Recognition of a BrnT family toxin by an antibody Fv

This site on a bacterial BrnT family toxin posed a mixed chemical problem. Tyrosines and aliphatic side chains on its strands and loops lay beside a helix bearing lysines, histidine and glutamine, so one antibody had to accommodate both nonpolar surface and positive charge. All structures and binding outcomes described here were computed rather than measured.

Target sequence: MNKLEFTWDSQKAESNIQKHGISFEEAKSAFIDDNARLIYDPDHSQDEDRFILLGISVYYRLLVVCHCYRENDAIIRIISARKANKLEHKQYQEFL

Starting antibody: VH: QVQLQQSGPRLVRPSQTLSLTCAISGDSVTKKYADWSWIRQSPSRGLEWLGRTFYNNEWYNDYAVSVKSRITVNPDTSRNQFTLQLNSVTPEDTALYYCARSEFDPRRGYYHKFDYWGQGTLVTVSS VL: QSALTQPASVSGSPGQSITISCTGTSSDVGDDDFVNWYQQHPDKAPKVLLYEDSKRPSGVSSRFSGSKSGNTASLTISGLQAEDQADYHCSSSDDYDLAVFGGGTKLTVL

Folding the sequences together gives this model.
């Protein structure tokens, strides 16, 4: 089992629950999905490279998790997380 | 064939705990991509989803906001059943209670398709 | 109050078509939400009639059809029959992916 290390801003995590109903603890579980897609997000990568993970969480829902890497790619920083929409579900299905 | 059989008392006094059991045959409470819910029905509120339990390498729960502070849904793998406990009941909790299974494919999209239901238990909360 | 709004009652004569509406918010009934429909005869548990807006389970007549436009889902019953007299419930998911139901519609066949 791979050990992934994560970090996040606690105020941002709370805001994410209020906005999207998704905790960053749940979002972290989506990274275990062997079928998850990793997408580079150039539109939001001005100061640091940002990525989108499209992966299924432990609650059996498909999440879109915006993140970046820290400490020479040893740590994943979660920036935001939300449920996938129908189009994103179709994108996920196409890679199965 | 999947069947859900309910049991439990039909009269509960205010402030006490309502407890119901749903026994499962023809399926397992640990079935992958299934969840096990309690839903109640009353003339004033119609159908109201209360909560679920499901197994994904560990046990997970979700509860409706309206009852979240009072509800517990527990699986019992040894008896292949799940239970509802609703604490501190009032007459407004009087309803016909159903257990139900939802089976879904999270990769295609999550949806609550309740395809098997118990027979229903009318619970009256009264002095 | 129910999160999804259905008419309390609808009536029709045998052979006619009727439509039952289910209206919510964009977060309940919008393009990204699936709506399910249940038929419930007196003293019986609900039974899945339609799922994913318009799909029919095996054994459900093609007289039942579903559609969705804007924030309103619709169940249409064509060729109305006496056994269609029942309560009809719509359901969807809220912003937290939890199930929500409409208030139910009593269909009377005259």
């Amino acid at each position: 089992m791979n050990k992934l290390e994560f970090t996040w801003d606690s105020q941002k995590a709370e805001s994410n629950i209020q906005k999207h109903g998704i905790s960053f603890e749940e979002a972290k579980s989506a990274f275990i999905d062997d079928n998850a897609r990793l997408i580079y997000d150039p539109d939001h990568s001005q100061d640091e490279d940002r990525f989108i993970l499209l992966g299924i969480s432990v609650y059996y829902r498909l999440l879109v998790v915006c993140h970046c890497y820290r400490e020479n790619d040893a740590i994943i920083r979660i920036i935001s997380a939300r449920k996938a929409n129908k189009l994103e579900h179709k994108q996920y299905q196409e890679f199965l | 064939q999947v069947q859900l059989q309910q049991s439990g008392p039909r009269l509960v006094r205010p402030s006490q705990t309502l407890s119901l059991t749903c026994a499962i045959s023809g399926d397992s409470v640990t079935k992958k991509y299934a969840d096990w819910s309690w839903i109640r029905q009353s003339p004033s509120r119609g159908l109201e989803w209360l909560g679920r339990t499901f197994y994904n390498n560990e046990w997970y729960n979700d509860y409706a906001v309206s009852v979240k502070s009072r509800i517990t849904v527990n699986p019992d793998t040894s008896r292949n059943q799940f239970t509802l406990q609703l604490n501190s009941v009032t007459p407004e909790d009087t309803a016909l209670y159903y257990c139900a299974r939802s089976e879904f494919d999270p990769r295609r999209g999550y949806y609550h398709k309740f395809d098997y239901w118990g027979q229903g238990t009318l619970v009256t909360v009264s002095s | 109050q129910s999160a999804l709004t259905q008419p309390a009652s609808v009536s029709g004569s045998p052979g006619q078509s009727i439509t039952i509406s289910c209206t919510g918010t964009s977060s309940d009934v919008g393009d990204d939400d699936f709506v399910n429909w249940y038929q419930q005869h007196p003293d019986k548990a609900p039974k899945v009639l339609l799922y994913e807006d318009s799909k029919r389970p095996s054994g459900v007549s093609s007289r039942f059809s579903g559609s969705k436009s804007g924030n309103t889902a619709s169940l249409t019953i064509s060729g109305l029959q006496a056994e269609d007299q029942a309560d009809y419930h719509c359901s969807s998911s809220d912003d937290y992916d939890l199930a929500v139901f409409g208030g139910g519609t009593k269909l009377t066949v005259l």

Antibody residues are marked HC (heavy chain) or LC (light chain) and numbered sequentially along each chain; unmarked residues belong to the target. Each trial was built on, and compared with, the best design to that point, called the baseline.

Trial 1. HC F104L and P106L replaced two CDR-H3 residues that rested against target Tyr60. For this binder, the pair was predicted to hinder binding, and it was not kept. No reliable model of the complex emerged. Leucine may have lacked the flat face of phenylalanine or the backbone restraint of proline, but the two effects could not be separated.

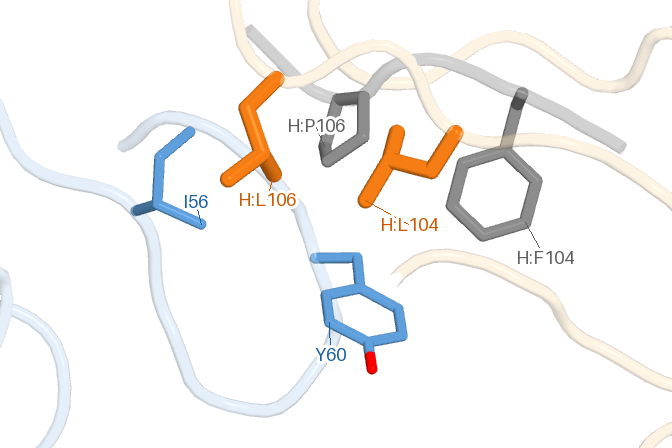
HC P106L and F104L near target Ile56 and Tyr60, with old side chains gray, new ones orange and target residues blue. These views use one predicted model apiece and draw its polar contacts as dashes; a bond that most other predictions lack is treated as absent in the text.

Trial 2. HC P106K, R107K and Y111W altered CDR-H3. The proline had touched target Tyr60, the arginine had lain against Ile56, Tyr92 and Leu96 with its backbone hydrogen-bonded to Gln93, and the tyrosine had no steady partner. With these mutations, the antibody was predicted to bind more tightly, and it became the baseline. HC Lys106 grazed Ile56 and Tyr92, HC Lys107 retained Leu96, and HC Trp111 packed against target Tyr60 and hydrogen-bonded to its backbone. HC Phe104 also reached Ile56, and the HC Arg108 backbone bonded to His89. The indole, both a broad surface and a hydrogen-bond donor, plausibly contributed, although it was not tested alone.

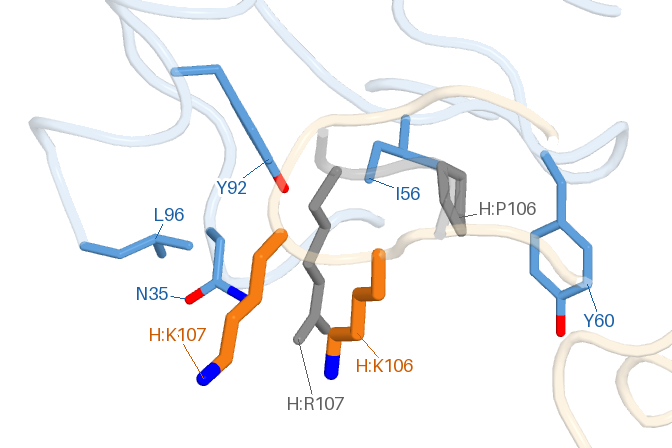
HC R107K and P106K with target Ile56, Tyr60, Tyr92 and Leu96.

Trial 3. HC N56R, K106P and K113A were combined. The CDR-H2 asparagine had hydrogen-bonded to the Val58 backbone and to target Tyr60, against which it also packed; HC Lys106 made only glancing contacts and HC Lys113 no steady ones. In this variant, the predicted hold on the target was far weaker, and the baseline stood. No convincing pose was found. Since the starting design had accommodated the proline, suspicion fell on the long arginine in a compact polar site.

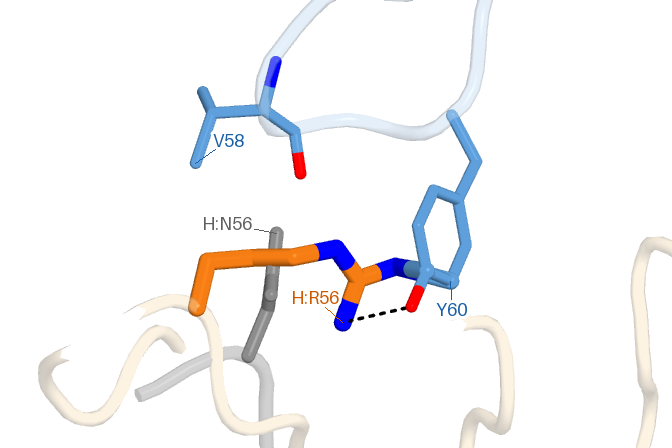
HC N56R beside target Val58 and Tyr60.

Trial 4. HC G109K changed a CDR-H3 glycine whose backbone bonded to His89, and LC D32S a CDR-L1 aspartate lying against Asn85. Considered together, they did not change predicted binding and were not retained. HC Lys109 packed against Ile56 and Tyr92, and LC Ser32 paired backbone to backbone with Lys86. Elsewhere, polar contacts formed and broke, apparently canceling out.

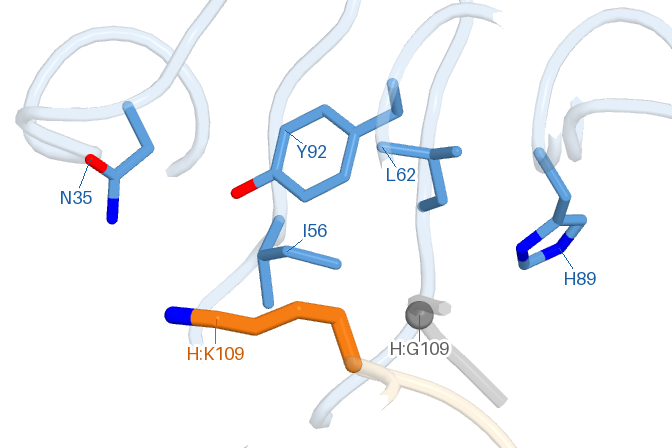
HC G109K with target Ile56, Leu62, His89 and Tyr92.

Trial 5. HC R108T accompanied LC D32G and S93T. The CDR-H3 arginine had touched Gln93 and bonded through its backbone to His89, the aspartate had touched Asn85, and the CDR-L3 serine had no regular partner. For this binder, the set was computed to be binding-neutral and was set aside. HC Thr108 preserved both contacts, suggesting that neither required arginine. LC Gly32 merely brushed Lys86, and LC Thr93 remained unengaged.

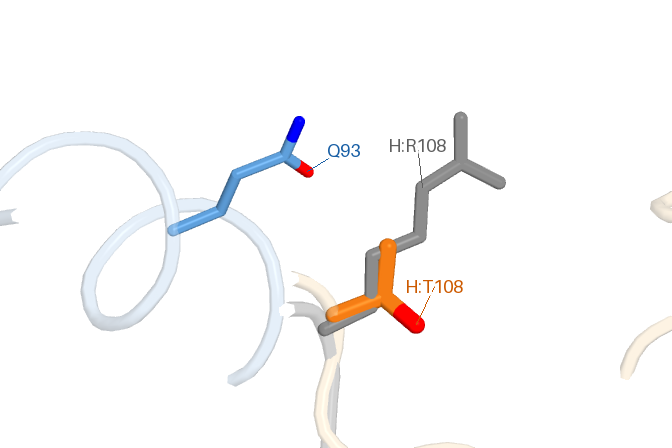
HC R108T beside target Gln93.

Trial 6. HC Y60M replaced a CDR-H2 ring lying against Val58 and Tyr59, while HC K106Y replaced the lysine that skimmed Ile56 and Tyr92. With this pair, the antibody was predicted to bind far more loosely, and the baseline remained. The complex could not be modelled with confidence. Flexible methionine may have substituted poorly for the ring, or the new tyrosine may have crowded CDR-H3.

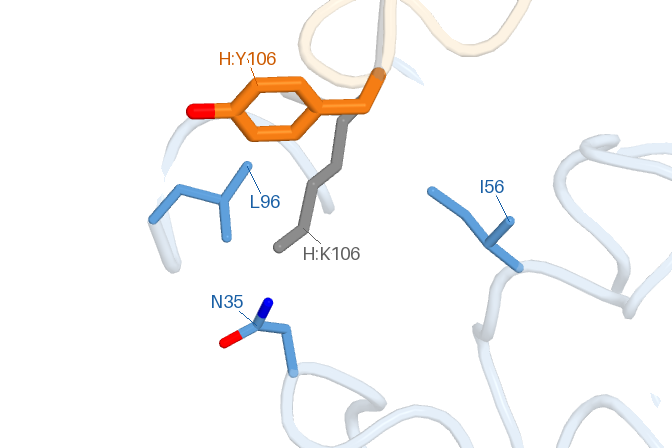
HC K106Y with target Asn35, Ile56 and Leu96.

Trial 7. HC Y33F, N56K and Y60W altered, respectively, a CDR-H1 contact with target Tyr60, the asparagine bonded to Val58 and Tyr60, and the ring against Val58 and Tyr59. In this variant, the modelled hold was far weaker, and nothing was carried forward. With no dependable pose, the cause remained uncertain, though enlarging two CDR-H2 side chains could have spoiled a close fit.

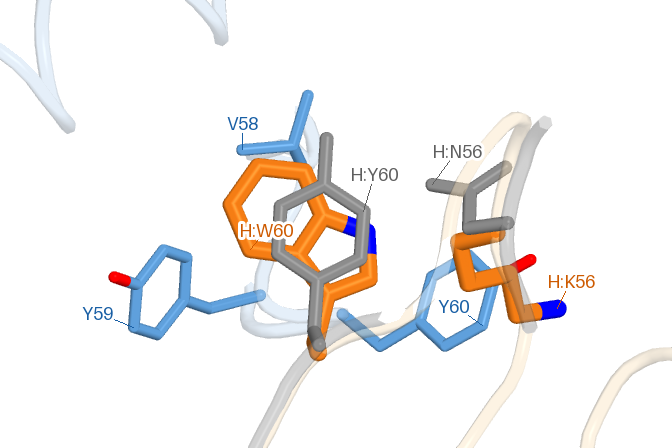
HC N56K and Y60W, superposed on the baseline pose, with target Val58, Tyr59 and Tyr60.

Trial 8. HC R108V and Y110L changed CDR-H3 residues facing the target helix, where the arginine met His89 and Gln93 and the tyrosine met His89. Taken as a pair, they left predicted binding about the same and were not adopted. HC Val108 kept the backbone bond to His89 but lost Gln93, while HC Leu110 still packed against His89. These positions seemed tolerant of different side chains.

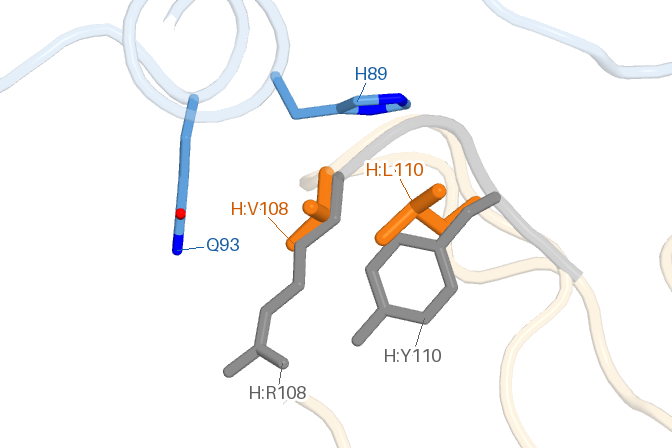
HC R108V and Y110L with target His89 and Gln93.

Trial 9. HC N56D and F104G were joined by LC D95L. The asparagine had engaged target Val58 and Tyr60, the phenylalanine had covered Ile56 and Tyr60, and the CDR-L3 aspartate had grazed Arg61 and Lys83. For this binder, the combination was predicted to hinder binding severely, and it was dropped. No trustworthy pose remained. Aspartate lacks the amide's hydrogen-bond donor, glycine lacks a side chain and leucine lacks charge, so any of the three might have contributed.

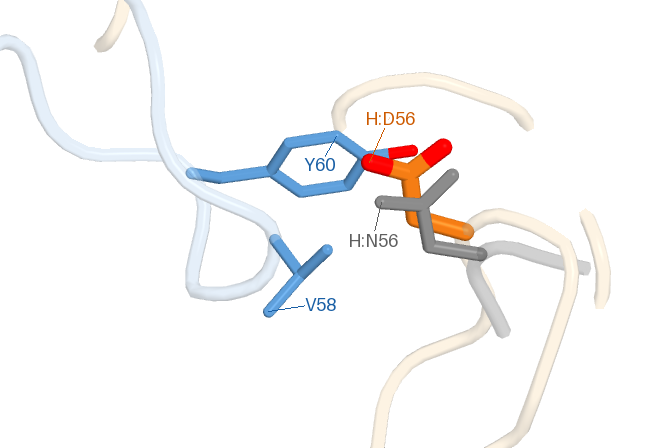
HC N56D, superposed on the baseline pose, with target Val58 and Tyr60.

Trial 10. HC Y110S removed the ring against His89, and LC Y96E replaced a CDR-L3 tyrosine that touched Gly21 and bonded through its backbone to Arg61. With these mutations, the antibody was expected to bind much like the baseline, which stayed in place. HC Ser110 scarcely reached His89, whereas LC Glu96 formed a salt bridge with Lys83. The ion pair may only have offset the lost contacts.

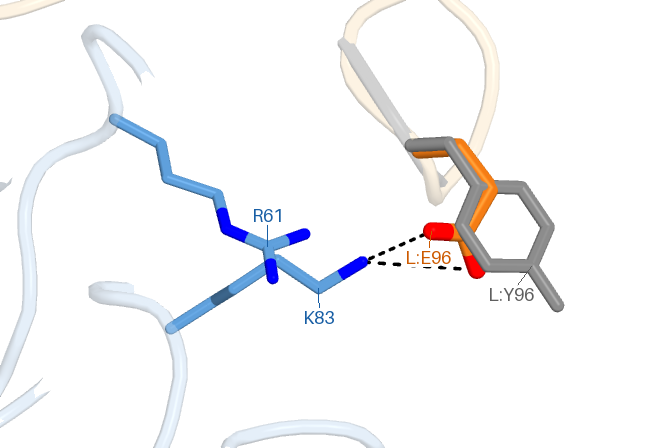
LC Y96E with target Arg61 and Lys83, the earlier binder superposed on the new pose.

Trial 11. HC R108D and LC Y96N replaced the arginine at His89 and Gln93 and the tyrosine at Gly21 and Arg61. In this variant, the predicted hold was stronger, and it became the baseline. HC Asp108 kept the arginine's contacts, while LC Asn96 had no steady partner, so contacts did not explain the gain. Reversing a positive charge near the lysine-bearing helix may have helped, but neither mutation was isolated.

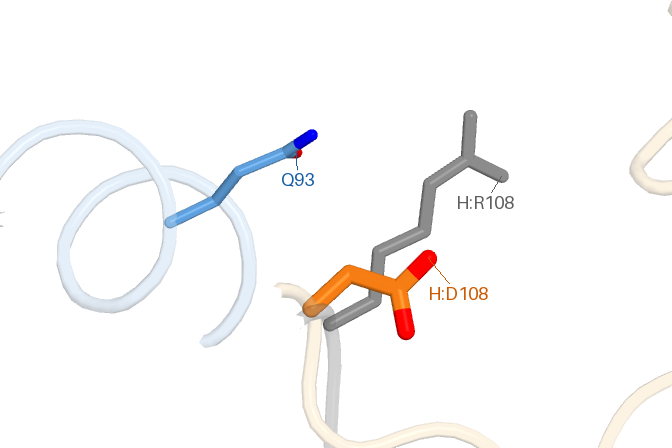
HC R108D beside target Gln93.

Trial 12. HC A34V in CDR-H1 and LC D28N in CDR-L1 changed residues without persistent target contacts. Considered together, they helped predicted binding and entered the baseline. Neither new residue engaged the toxin, but the HC Tyr55 backbone gained a hydrogen bond to target Tyr60. The effect was presumably indirect, perhaps through loop positioning.

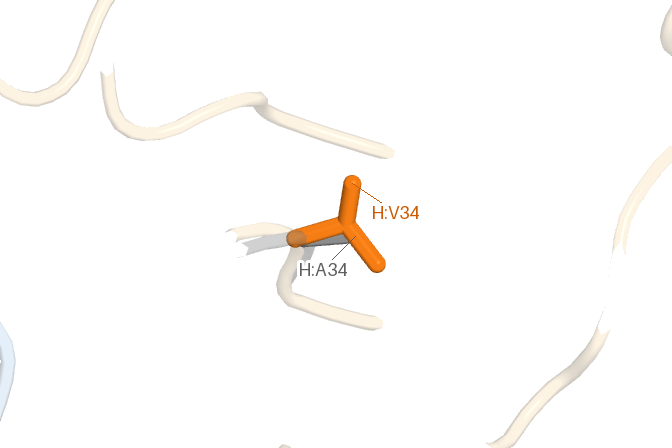
HC A34V, with no target residue near enough to be shown.

Trial 13. HC N56M replaced the asparagine that bonded to the Val58 backbone and touched target Tyr60, and LC F34E replaced a CDR-L1 ring against Lys86. For this binder, the pair was computed to hinder binding greatly and was rejected. The antibody could not be placed reliably. Methionine cannot reproduce the amide's hydrogen bond, a likely liability, although losing the ring could also have mattered.

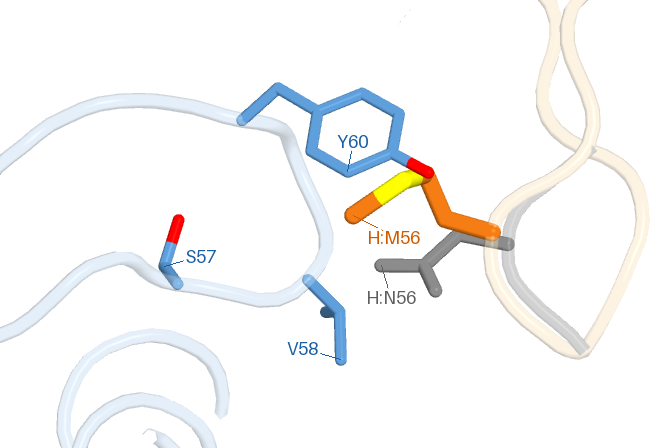
HC N56M, superposed on the baseline pose, with target Ser57, Val58 and Tyr60.

Trial 14. HC Y33F and Y110R were combined with LC D53Y. HC Tyr33 had met target Tyr60 through packing and a backbone hydrogen bond, HC Tyr110 had touched His89, and the CDR-L2 aspartate had brushed Lys86. With this set, the antibody was predicted to bind more loosely, and the baseline was kept. Both new HC residues preserved those contacts, but LC Tyr53 found no steady partner and HC Tyr60 lost Val58. Adding a cation and removing an anion may have been unfavorable near the basic helix.

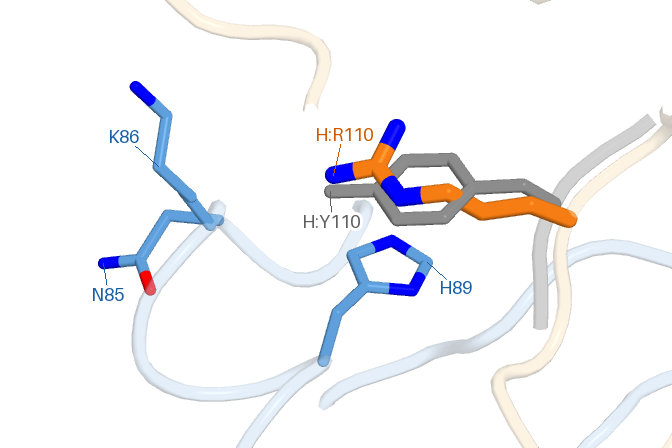
HC Y110R with target Asn85, Lys86 and His89.

Trial 15. HC D35S changed a CDR-H1 residue with no steady contact, and LC D32Y replaced the aspartate that touched Asn85 and bonded to the Lys86 backbone. In this variant, the modelled hold was stronger, and both mutations were kept. LC Tyr32 lay across Lys86, Leu87 and Lys90, while Lys86 gained a salt bridge to LC Asp33 and a hydrogen bond to the LC Ser27 backbone. HC Ser35 remained unengaged, and HC Tyr55 and HC Trp111 lost their hydrogen bonds to target Tyr60. The ring probably suited the leucine and the lysines' hydrocarbon stems, offering surface that serine and glycine had lacked, though its contribution was not isolated.

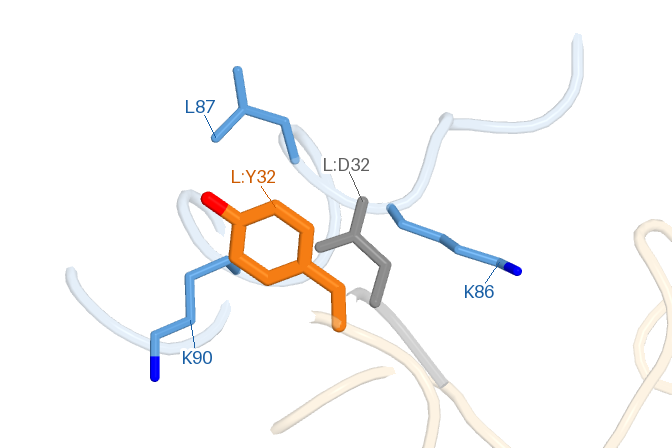
LC D32Y with target Lys86, Leu87 and Lys90, the earlier binder superposed on the new pose.

The design from trial 15 was the best overall, with a confidently modelled interface and far better predicted binding than the start. It carried HC A34V, D35S, P106K, R107K, R108D and Y111W, together with LC D28N, D32Y and Y96N.

Final antibody: VH: QVQLQQSGPRLVRPSQTLSLTCAISGDSVTKKYVSWSWIRQSPSRGLEWLGRTFYNNEWYNDYAVSVKSRITVNPDTSRNQFTLQLNSVTPEDTALYYCARSEFDKKDGYWHKFDYWGQGTLVTVSS VL: QSALTQPASVSGSPGQSITISCTGTSSNVGDYDFVNWYQQHPDKAPKVLLYEDSKRPSGVSSRFSGSKSGNTASLTISGLQAEDQADYHCSSSDDNDLAVFGGGTKLTVL

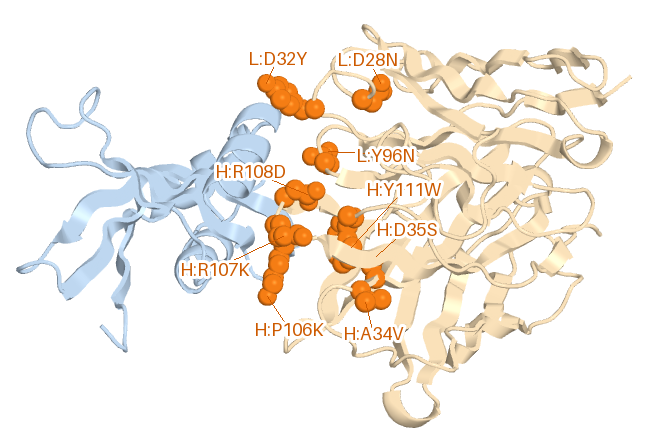
The final complex, with the target pale blue, the binder pale orange and side chains that differ from the start as orange spheres.

The predictions favored an aromatic enclosure for target Val58, Tyr59 and Tyr60, supplied by HC Tyr33, HC Phe54, HC Tyr60, HC Phe104 and HC Trp111, with the small neutral amide of HC Asn56 bonding to the Val58 backbone. Along the helix, they favored a ring at LC 32 over Lys86, Leu87 and Lys90, and the best design paired Lys86 with carboxylates at LC 33 and LC 95. HC Lys107 covered Leu96. HC 108 and HC 110 tolerated varied side chains, although the charge changes there hinted that adding positive charge was best avoided.

The clearest warning concerned the enclosure. Every variant that replaced HC Asn56, HC Tyr60 or HC Phe104 had poorer predicted binding and no reliable pose. Other mutations always accompanied those replacements, but on balance the predictions favored conserving all three and seeking further contacts along the helix.